Engineer: The target is a bacterial putative C-factor: MQSLEEENVFTQFLINALGPLKIVKAFLPSLNTNAKLVFLTSKMGSVGDNNSGAYYGYRASKAALNAIAVSLARDLSPKGISVGIFHPGMVATQMTGGQGIPTIESARGLIERIESLNLNNSGKFFHQNGEELPW

The starting minibinder is: LKIKNLKDYPQIIFVFRPKGKNKKADILIIIPSPKEFFGDDDDDEDDFLEFLEDLVDLFSDDYDPDEFLVRR

In silico complex, binder last:
């Protein structure tokens, strides 16, 4: 583990955790009653699914986003606002070496998750394909 | 959507408002670190733009979309 990794870890928390929370604070007055608040997060942030280790900052920052989103699900429930915490799947990109699903499949899955989102499933961690993911 | 240099935006936000006179949003989507999902190559940026367009198109029958690009 290198000293440069520490600066990256701090930045990842600012972007992946604090940033989304600040955005919610700014946009909350603009949400209707019964609105849906959706975060794109990552299976990489699942502690229960972490078999390979590494990616300390990225994994930790996405886990922090998940925790923030769960707290928001609880606090916003009285306003009828549902919170979606969705992993878009492994989308084929340079990061995956072209492996993964097409972008349209991820987009369709996310739409299905958003359409089915309600107060009963608010604050749960879902894959775009409908599978509930471990924290 | 005509978005350039997506890697420079740590947050992408979509706001979907019901069509008509309502100014408030029914759906708010927050996408932190899009480059960590889609990389920072020009080819990866095109794939991410396609994803964003697909997402908007699938909702556009019922909603008026807005997007916001948050810089550092």
């Amino acid at each position: 583990m290198q000293s440069l990794e520490e600066e990256n870890v701090f930045t990842q928390f600012l972007i992946n955790a604090l940033g989304p929370l600040k955005i919610v604070k700014a946009f909350l007055p603009s949400l209707n009653t019964n609105a849906k608040l959706v975060f794109l997060t990552s299976k990489m942030g699942s502690v229960g699914d972490n078999n390979s280790g590494a990616y300390y900052g990225y994994r930790a920052s996405k886990a922090a986003l998940n925790a923030i989103a769960v707290s928001l699900a609880r606090d916003l429930s009285p306003k009828g606002i549902s919170v979606g915490i969705f992993h878009p799947g492994m989308v084929a990109t340079q990061m995956t070496g072209g492996q993964g699903i097409p972008t349209i499949e991820s987009a369709r899955g996310l739409i299905e998750r958003i359409e089915s989102l309600n107060l009963n499933n608010s604050g749960k961690f879902f894959h775009q394909n409908g599978e509930e993911l471990p924290w | 959507l005509k978005i350039k240099n997506l890697k420079d935006y740590p947050q992408i936000i979509f706001v979907f408002r019901p069509k008509g006179k309502n100014k408030k949003a029914d759906i708010l989507i927050i996408i932190p670190s899009p480059k960590e999902f889609f990389g920072d190559d020009d080819d990866d940026e095109d794939d991410f733009l396609e994803f964003l367009e697909d997402l908007v198109d699938l909702f556009s029958d019922d909603y008026d979309p807005d997007e916001f690009l948050v810089r550092r």

Analyst: All structures and binding changes here come from a model's assessment of predicted interfaces, not from measurement.

Engineer: What would you expect F37->V/E50->M to do to the strength of binding, if anything?

Analyst: Weaken it, the prediction says. In the binder's first helix, F37 lies against target L40, T41 and P88, while the smaller valine reaches only P88. On the second helix, E50 just grazes target T103, and methionine finds no steady partner. Losing the ring's coverage is the likelier cause, so the parent sequence stays.

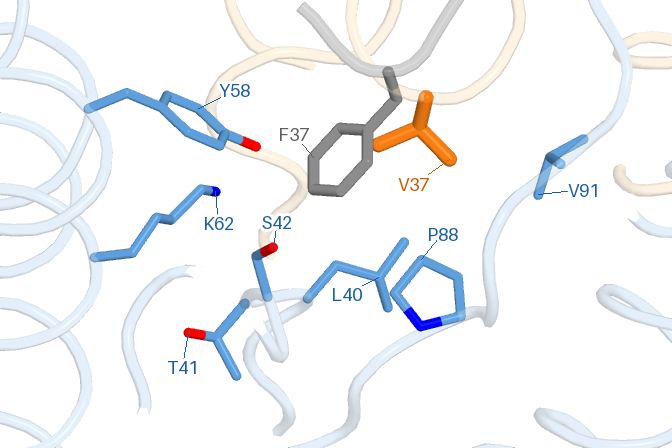
F37->V near target L40, T41 and P88, with the old side chain gray, the new one orange and target residues blue. Dashes in these pictures mark polar contacts in a single prediction; the text counts only contacts that most of the models share.

Engineer: Is I31->S/L55->M neutral as far as binding goes?

Analyst: No, it's predicted to be detrimental. On the binder's second strand, serine still touches target L40 but offers it less nonpolar surface than isoleucine. M55, on the second helix, extends leucine's contact with target I111 to A107 and L110, yet binder S33 loses its hydrogen bond to target N16. Either change could be responsible.

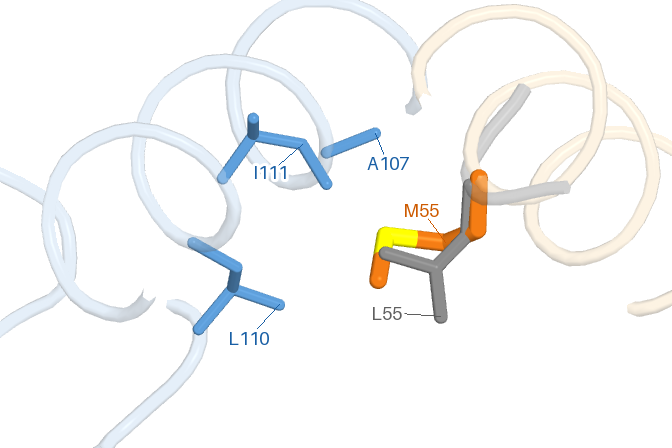
L55->M beside target A107, L110 and I111.

Engineer: Does binding get worse or better with Q11->Y/F38->I?

Analyst: Most likely neither, by the model. Tyrosine on the binder's first strand keeps glutamine's hydrogen bond to the target's I15 backbone, adds one to the L14 backbone and spreads over I15 and P20. In the first helix, F38 rests on target V91, whereas isoleucine only brushes M95. The effects may cancel, or both may be small.

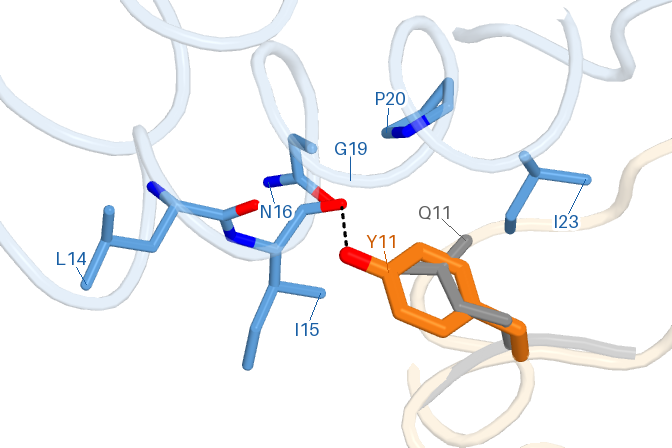
Q11->Y among target L14, I15, G19, P20 and I23.

Engineer: Say whether L55->I/D62->K hurts or helps binding.

Analyst: It helps in the prediction, and this variant becomes the parent sequence. Binder residue 55 shifts from target I111 to A107, and neighbouring D54 gains hydrogen bonds to target T103 and the I104 backbone. Neither aspartate nor lysine at binder position 62 holds a steady contact. The second helix may sit better, but the credit can't be divided.

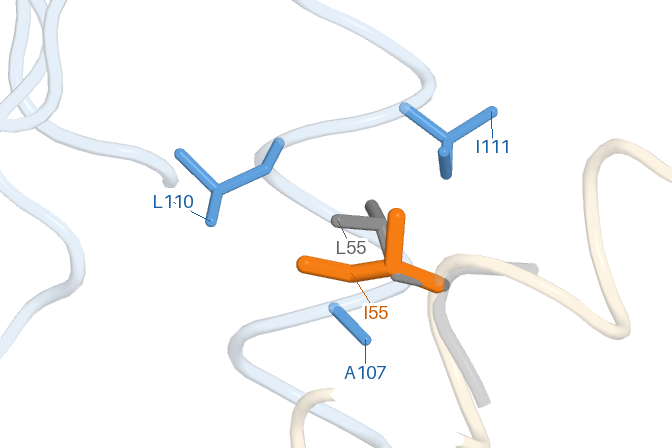
L55->I with target A107, L110 and I111.

Engineer: Would L28->Y/P32->M make the binder better?

Analyst: Probably not; it's modelled as far worse. Both lie on the binder's second strand, which pairs with a target strand. L28 nestles among target F27, L31 and L37. Tyrosine keeps the backbone pairing, but of those side chains it touches only L31, suggesting the ring fits poorly. M32 also gives up proline's contact with target P20.

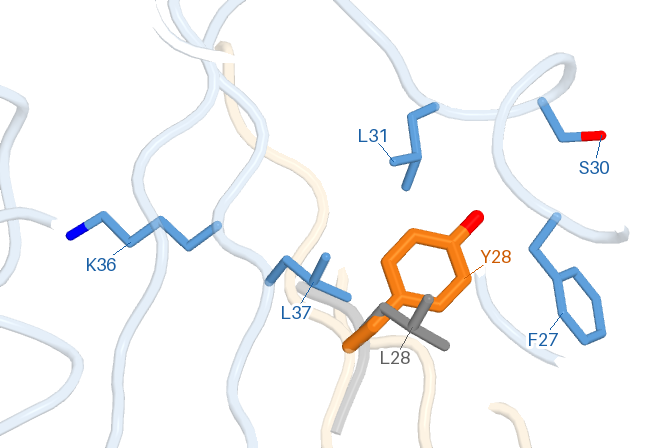
L28->Y near target F27, L31 and L37.

Engineer: Is P32->R/D54->E bad news for binding?

Analyst: No, it's predicted to be neither good nor bad. Arginine trades proline's contact with target P20 for contact with I15 and a hydrogen bond to N16. Glutamate preserves aspartate's hydrogen bonds to target T103 and the I104 backbone. Proline therefore seems replaceable at binder position 32, at least when new contacts compensate.

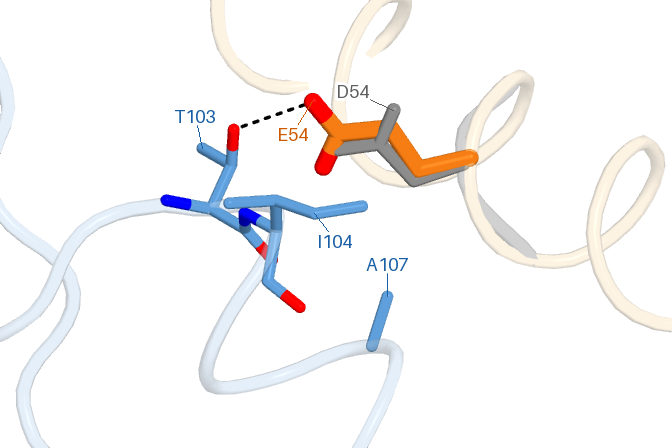
D54->E beside target T103 and I104.

Engineer: What do you expect from A25->G/E50->Q?

Analyst: Probably no difference in modelled binding. A25, in the loop before the binder's second strand, makes backbone hydrogen bonds with target S30 and N32. The more flexible glycine loses them, but binder R17, K23 and D26 form new hydrogen bonds nearby, which may compensate. Q50 skims target T103 just as glutamate does.

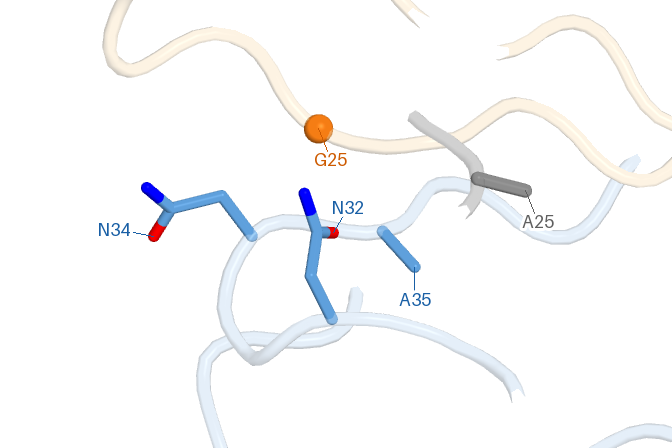
A25->G near target N32, N34 and A35, with the old binder laid onto the new pose.

Engineer: Is L28->R/L58->A a neutral change?

Analyst: No, it's computed to be highly detrimental. Arginine keeps the strand pairing and still meets target F27 and L31, but loses L37 and brings a charge into a nonpolar patch. On the binder's second helix, alanine retains target A107 and R108 but falls short of I111. Both plausibly weaken hydrophobic packing.

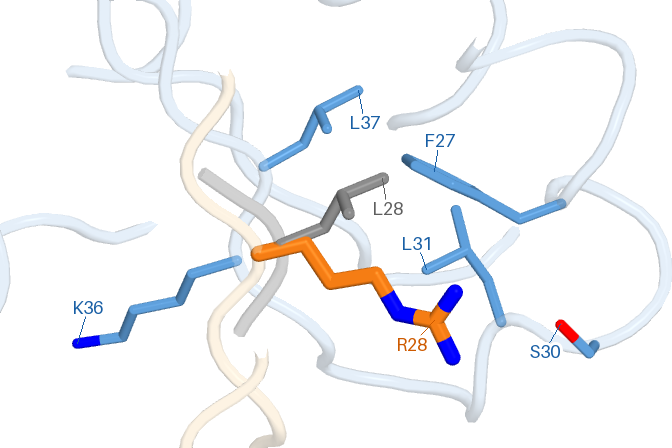
L28->R beside target F27, L31 and L37.

Engineer: Is binding worse or better with P10->L/A25->R?

Analyst: Neither, going by the prediction. Leucine on the binder's first strand touches target I15, as proline does. R25 exchanges alanine's backbone hydrogen bonds for contact with target N34 and K36, close to that lysine's like charge. Binder D26 gains contacts with target N32, so the loop again appears to adapt.

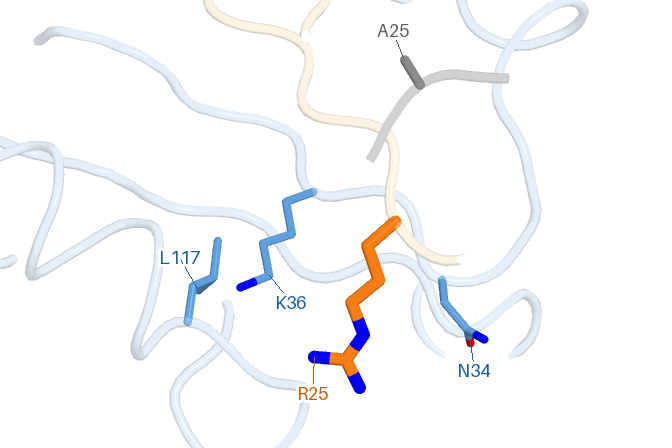
A25->R near target N34 and K36, with the old binder laid onto the new pose.

Engineer: Does A25->Q/L58->M hurt or help?

Analyst: It hurts predicted binding. Q25 drops alanine's backbone hydrogen bonds and lies along target N34, A35 and K36. M58 keeps leucine's partners, target A107, R108 and I111, and adds I104. The contacts don't clearly explain the decline, though the tolerance for glycine and arginine at 25 puts some suspicion on the methionine.

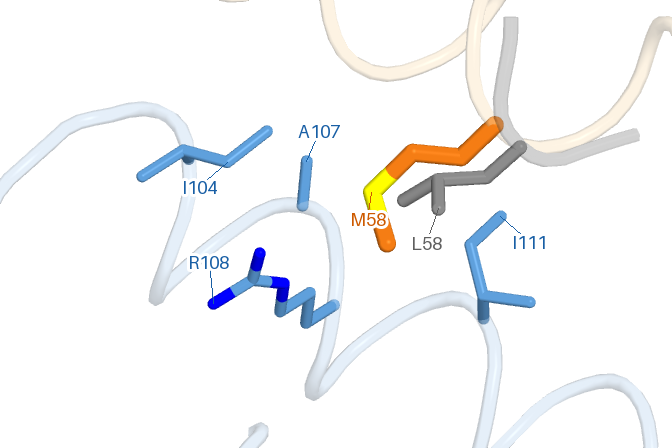
L58->M among target I104, A107, R108 and I111.

Engineer: Would L28->I/F51->Q improve the binder?

Analyst: Probably not; the prediction looks worse. I28 keeps all of leucine's partners. F51, on the binder's second helix, covers target L40, T103, S106, A107 and L110, while polar glutamine hardly reaches even T103. Vacating that largely nonpolar surface is the more plausible cause.

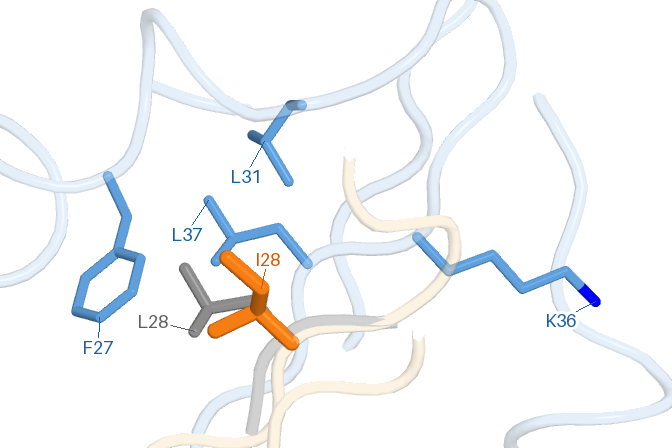
L28->I with target F27, L31 and L37.

Engineer: Is D47->K/F51->L bad news for the binder?

Analyst: No, it's good news in the model, and this variant is the new parent sequence. Lysine on the second helix keeps aspartate's contact with target T93 and adds T103. Leucine lets go of target L40 and L110 but, unlike glutamine, holds T103, S106 and A107. A smaller hydrophobic residue apparently suffices, though either change could supply the gain.

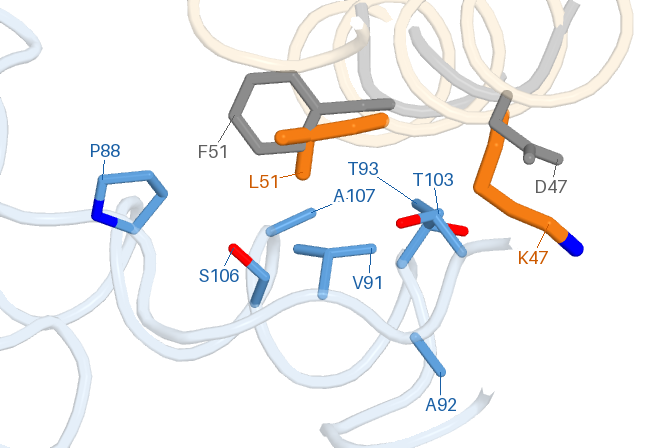
F51->L and D47->K near target T93, T103, S106 and A107.

Engineer: What should Q11->Y/D41->S do to binding strength?

Analyst: Probably nothing, as computed. Tyrosine again adds a hydrogen bond to the target's L14 backbone and covers more of that helix, while binder I30 again loses target P20, perhaps offsetting the benefit. In the loop between the binder's helices, serine replaces aspartate's simple contact with target Q94 by a hydrogen bond.

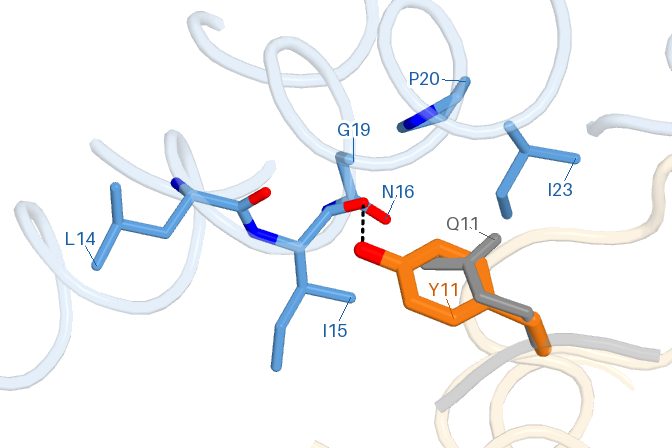
Q11->Y beside target L14, I15, P20 and I23.

Engineer: Is E36->K/F59->I neutral for binding?

Analyst: No, the prediction is unfavorable. E36, in the binder's first helix, rests against target Y58. Lysine has no steady partner, and neighbouring F37 loses target L40 and P88. On the second helix, F59 spans target I111 and I114, but isoleucine reaches only I111. Both the charge reversal and the smaller side chain could contribute.

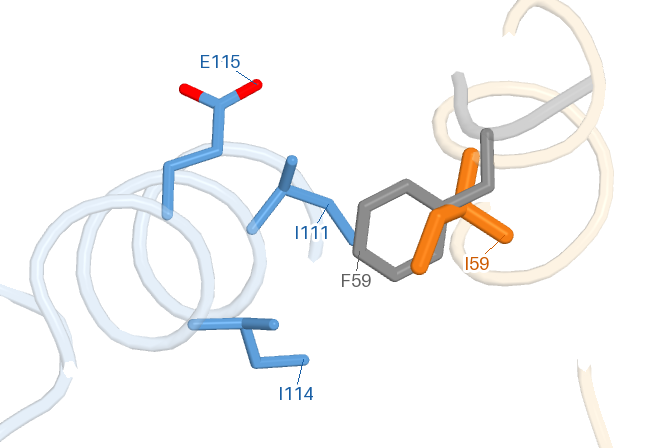
F59->I near target I111 and I114.

Engineer: Does K24->H/F38->S make binding worse or better?

Analyst: Worse, most likely, on the modelled interface. Histidine in the binder's loop keeps target S30 and N32 but loses L31. F38 only skirts target M95 in this parent sequence, and serine makes no lasting contact. However, binder F37 loses target L40 and P88, so a bulky hydrophobic residue at 38 may support the first helix.

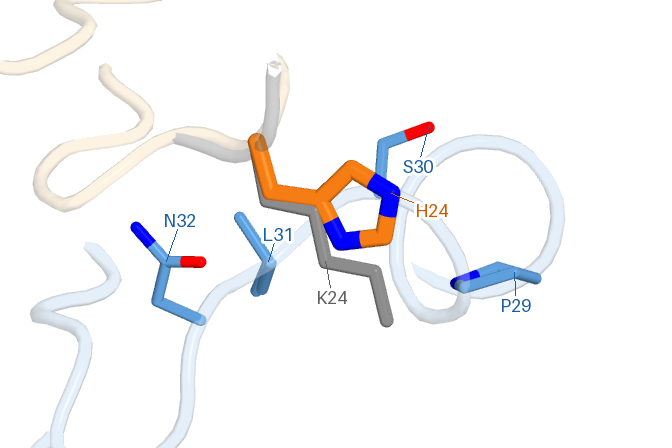
K24->H beside target S30, L31 and N32.

Engineer: Say whether E36->K/D44->W helps or hurts.

Analyst: It's expected to hurt. The binder's new lysine leaves target Y58 for I15, and F37 again loses target L40 and P88. D44, early in the second helix, hydrogen-bonds to the backbone of target Q94 and M95. Tryptophan can't accept those bonds as a carboxylate does, and merely grazes T93. Either lost acid could matter.

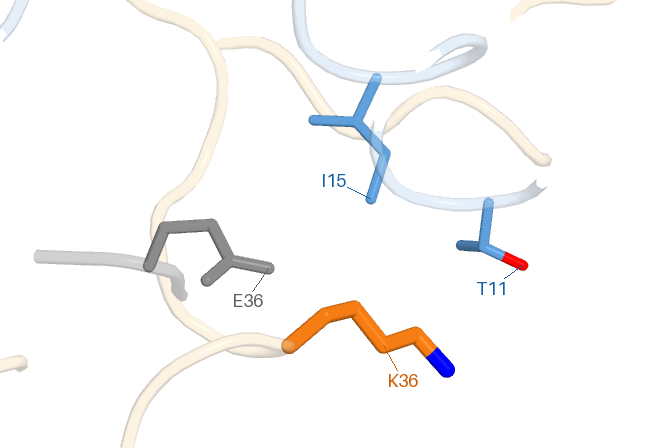
E36->K near target T11 and I15, with the old binder laid onto the new pose.

Engineer: Would P10->S/D43->E make the binder better?

Analyst: Probably, yes; it's predicted to improve and becomes the parent sequence. Serine touches target I15, as proline does. D43, on the second helix, has no steady partner, whereas the longer glutamate hydrogen-bonds to target Q94. Binder F48 also gains target L40. The extra reach is a plausible explanation, though it isn't isolated.

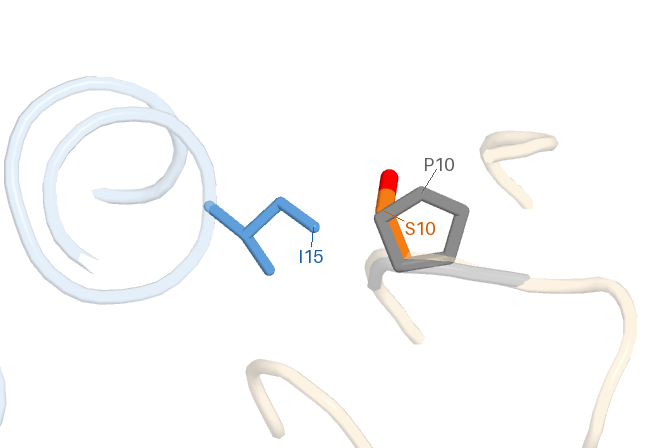
P10->S beside target I15.

Engineer: Which design is best overall?

Analyst: The one carrying P10->S/D43->E/D47->K/F51->L/L55->I/D62->K. It's predicted to bind far better than the start, with a confidently modelled interface. There, binder K62 forms a salt bridge with target E115, and binder E36 forms one with target K62. Its sequence is: LKIKNLKDYSQIIFVFRPKGKNKKADILIIIPSPKEFFGDDDEDEDKFLELLEDIVDLFSDKYDPDEFLVRR

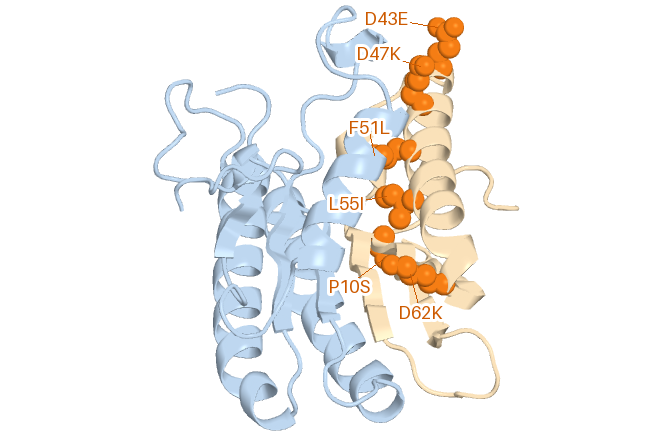
The final complex, with the target pale blue, the binder pale orange and side chains that differ from the start as orange spheres.

Engineer: What does this target want from a binder?

Analyst: The predictions favor a strand, binder residues 26 to 30, paired with the backbone of target K36, V38 and L40, with hydrophobic side chains around it. They favor leucine at 28 against target F27, L31 and L37, isoleucine at 30 and 31, and phenylalanine at 37 against target L40 and P88. Along the target helix from T103 to I114, they favor nonpolar L51, I55, L58 and F59 on the binder.

At the edges, acidic residues suit binder position 36 near target K62, positions 43 and 44 at the Q94 loop, and position 54 by T103. Positions 10, 11 and 25 look more permissive.

Since the changes come in pairs, individual blame is an inference. Still, the predictions argue against tyrosine or arginine at 28, glutamine at 51, lysine at 36, tryptophan at 44, and shrinking 37, 58 or 59. Extra contacts alone, as with tyrosine at 11 or methionine at 55 or 58, don't ensure better predicted binding.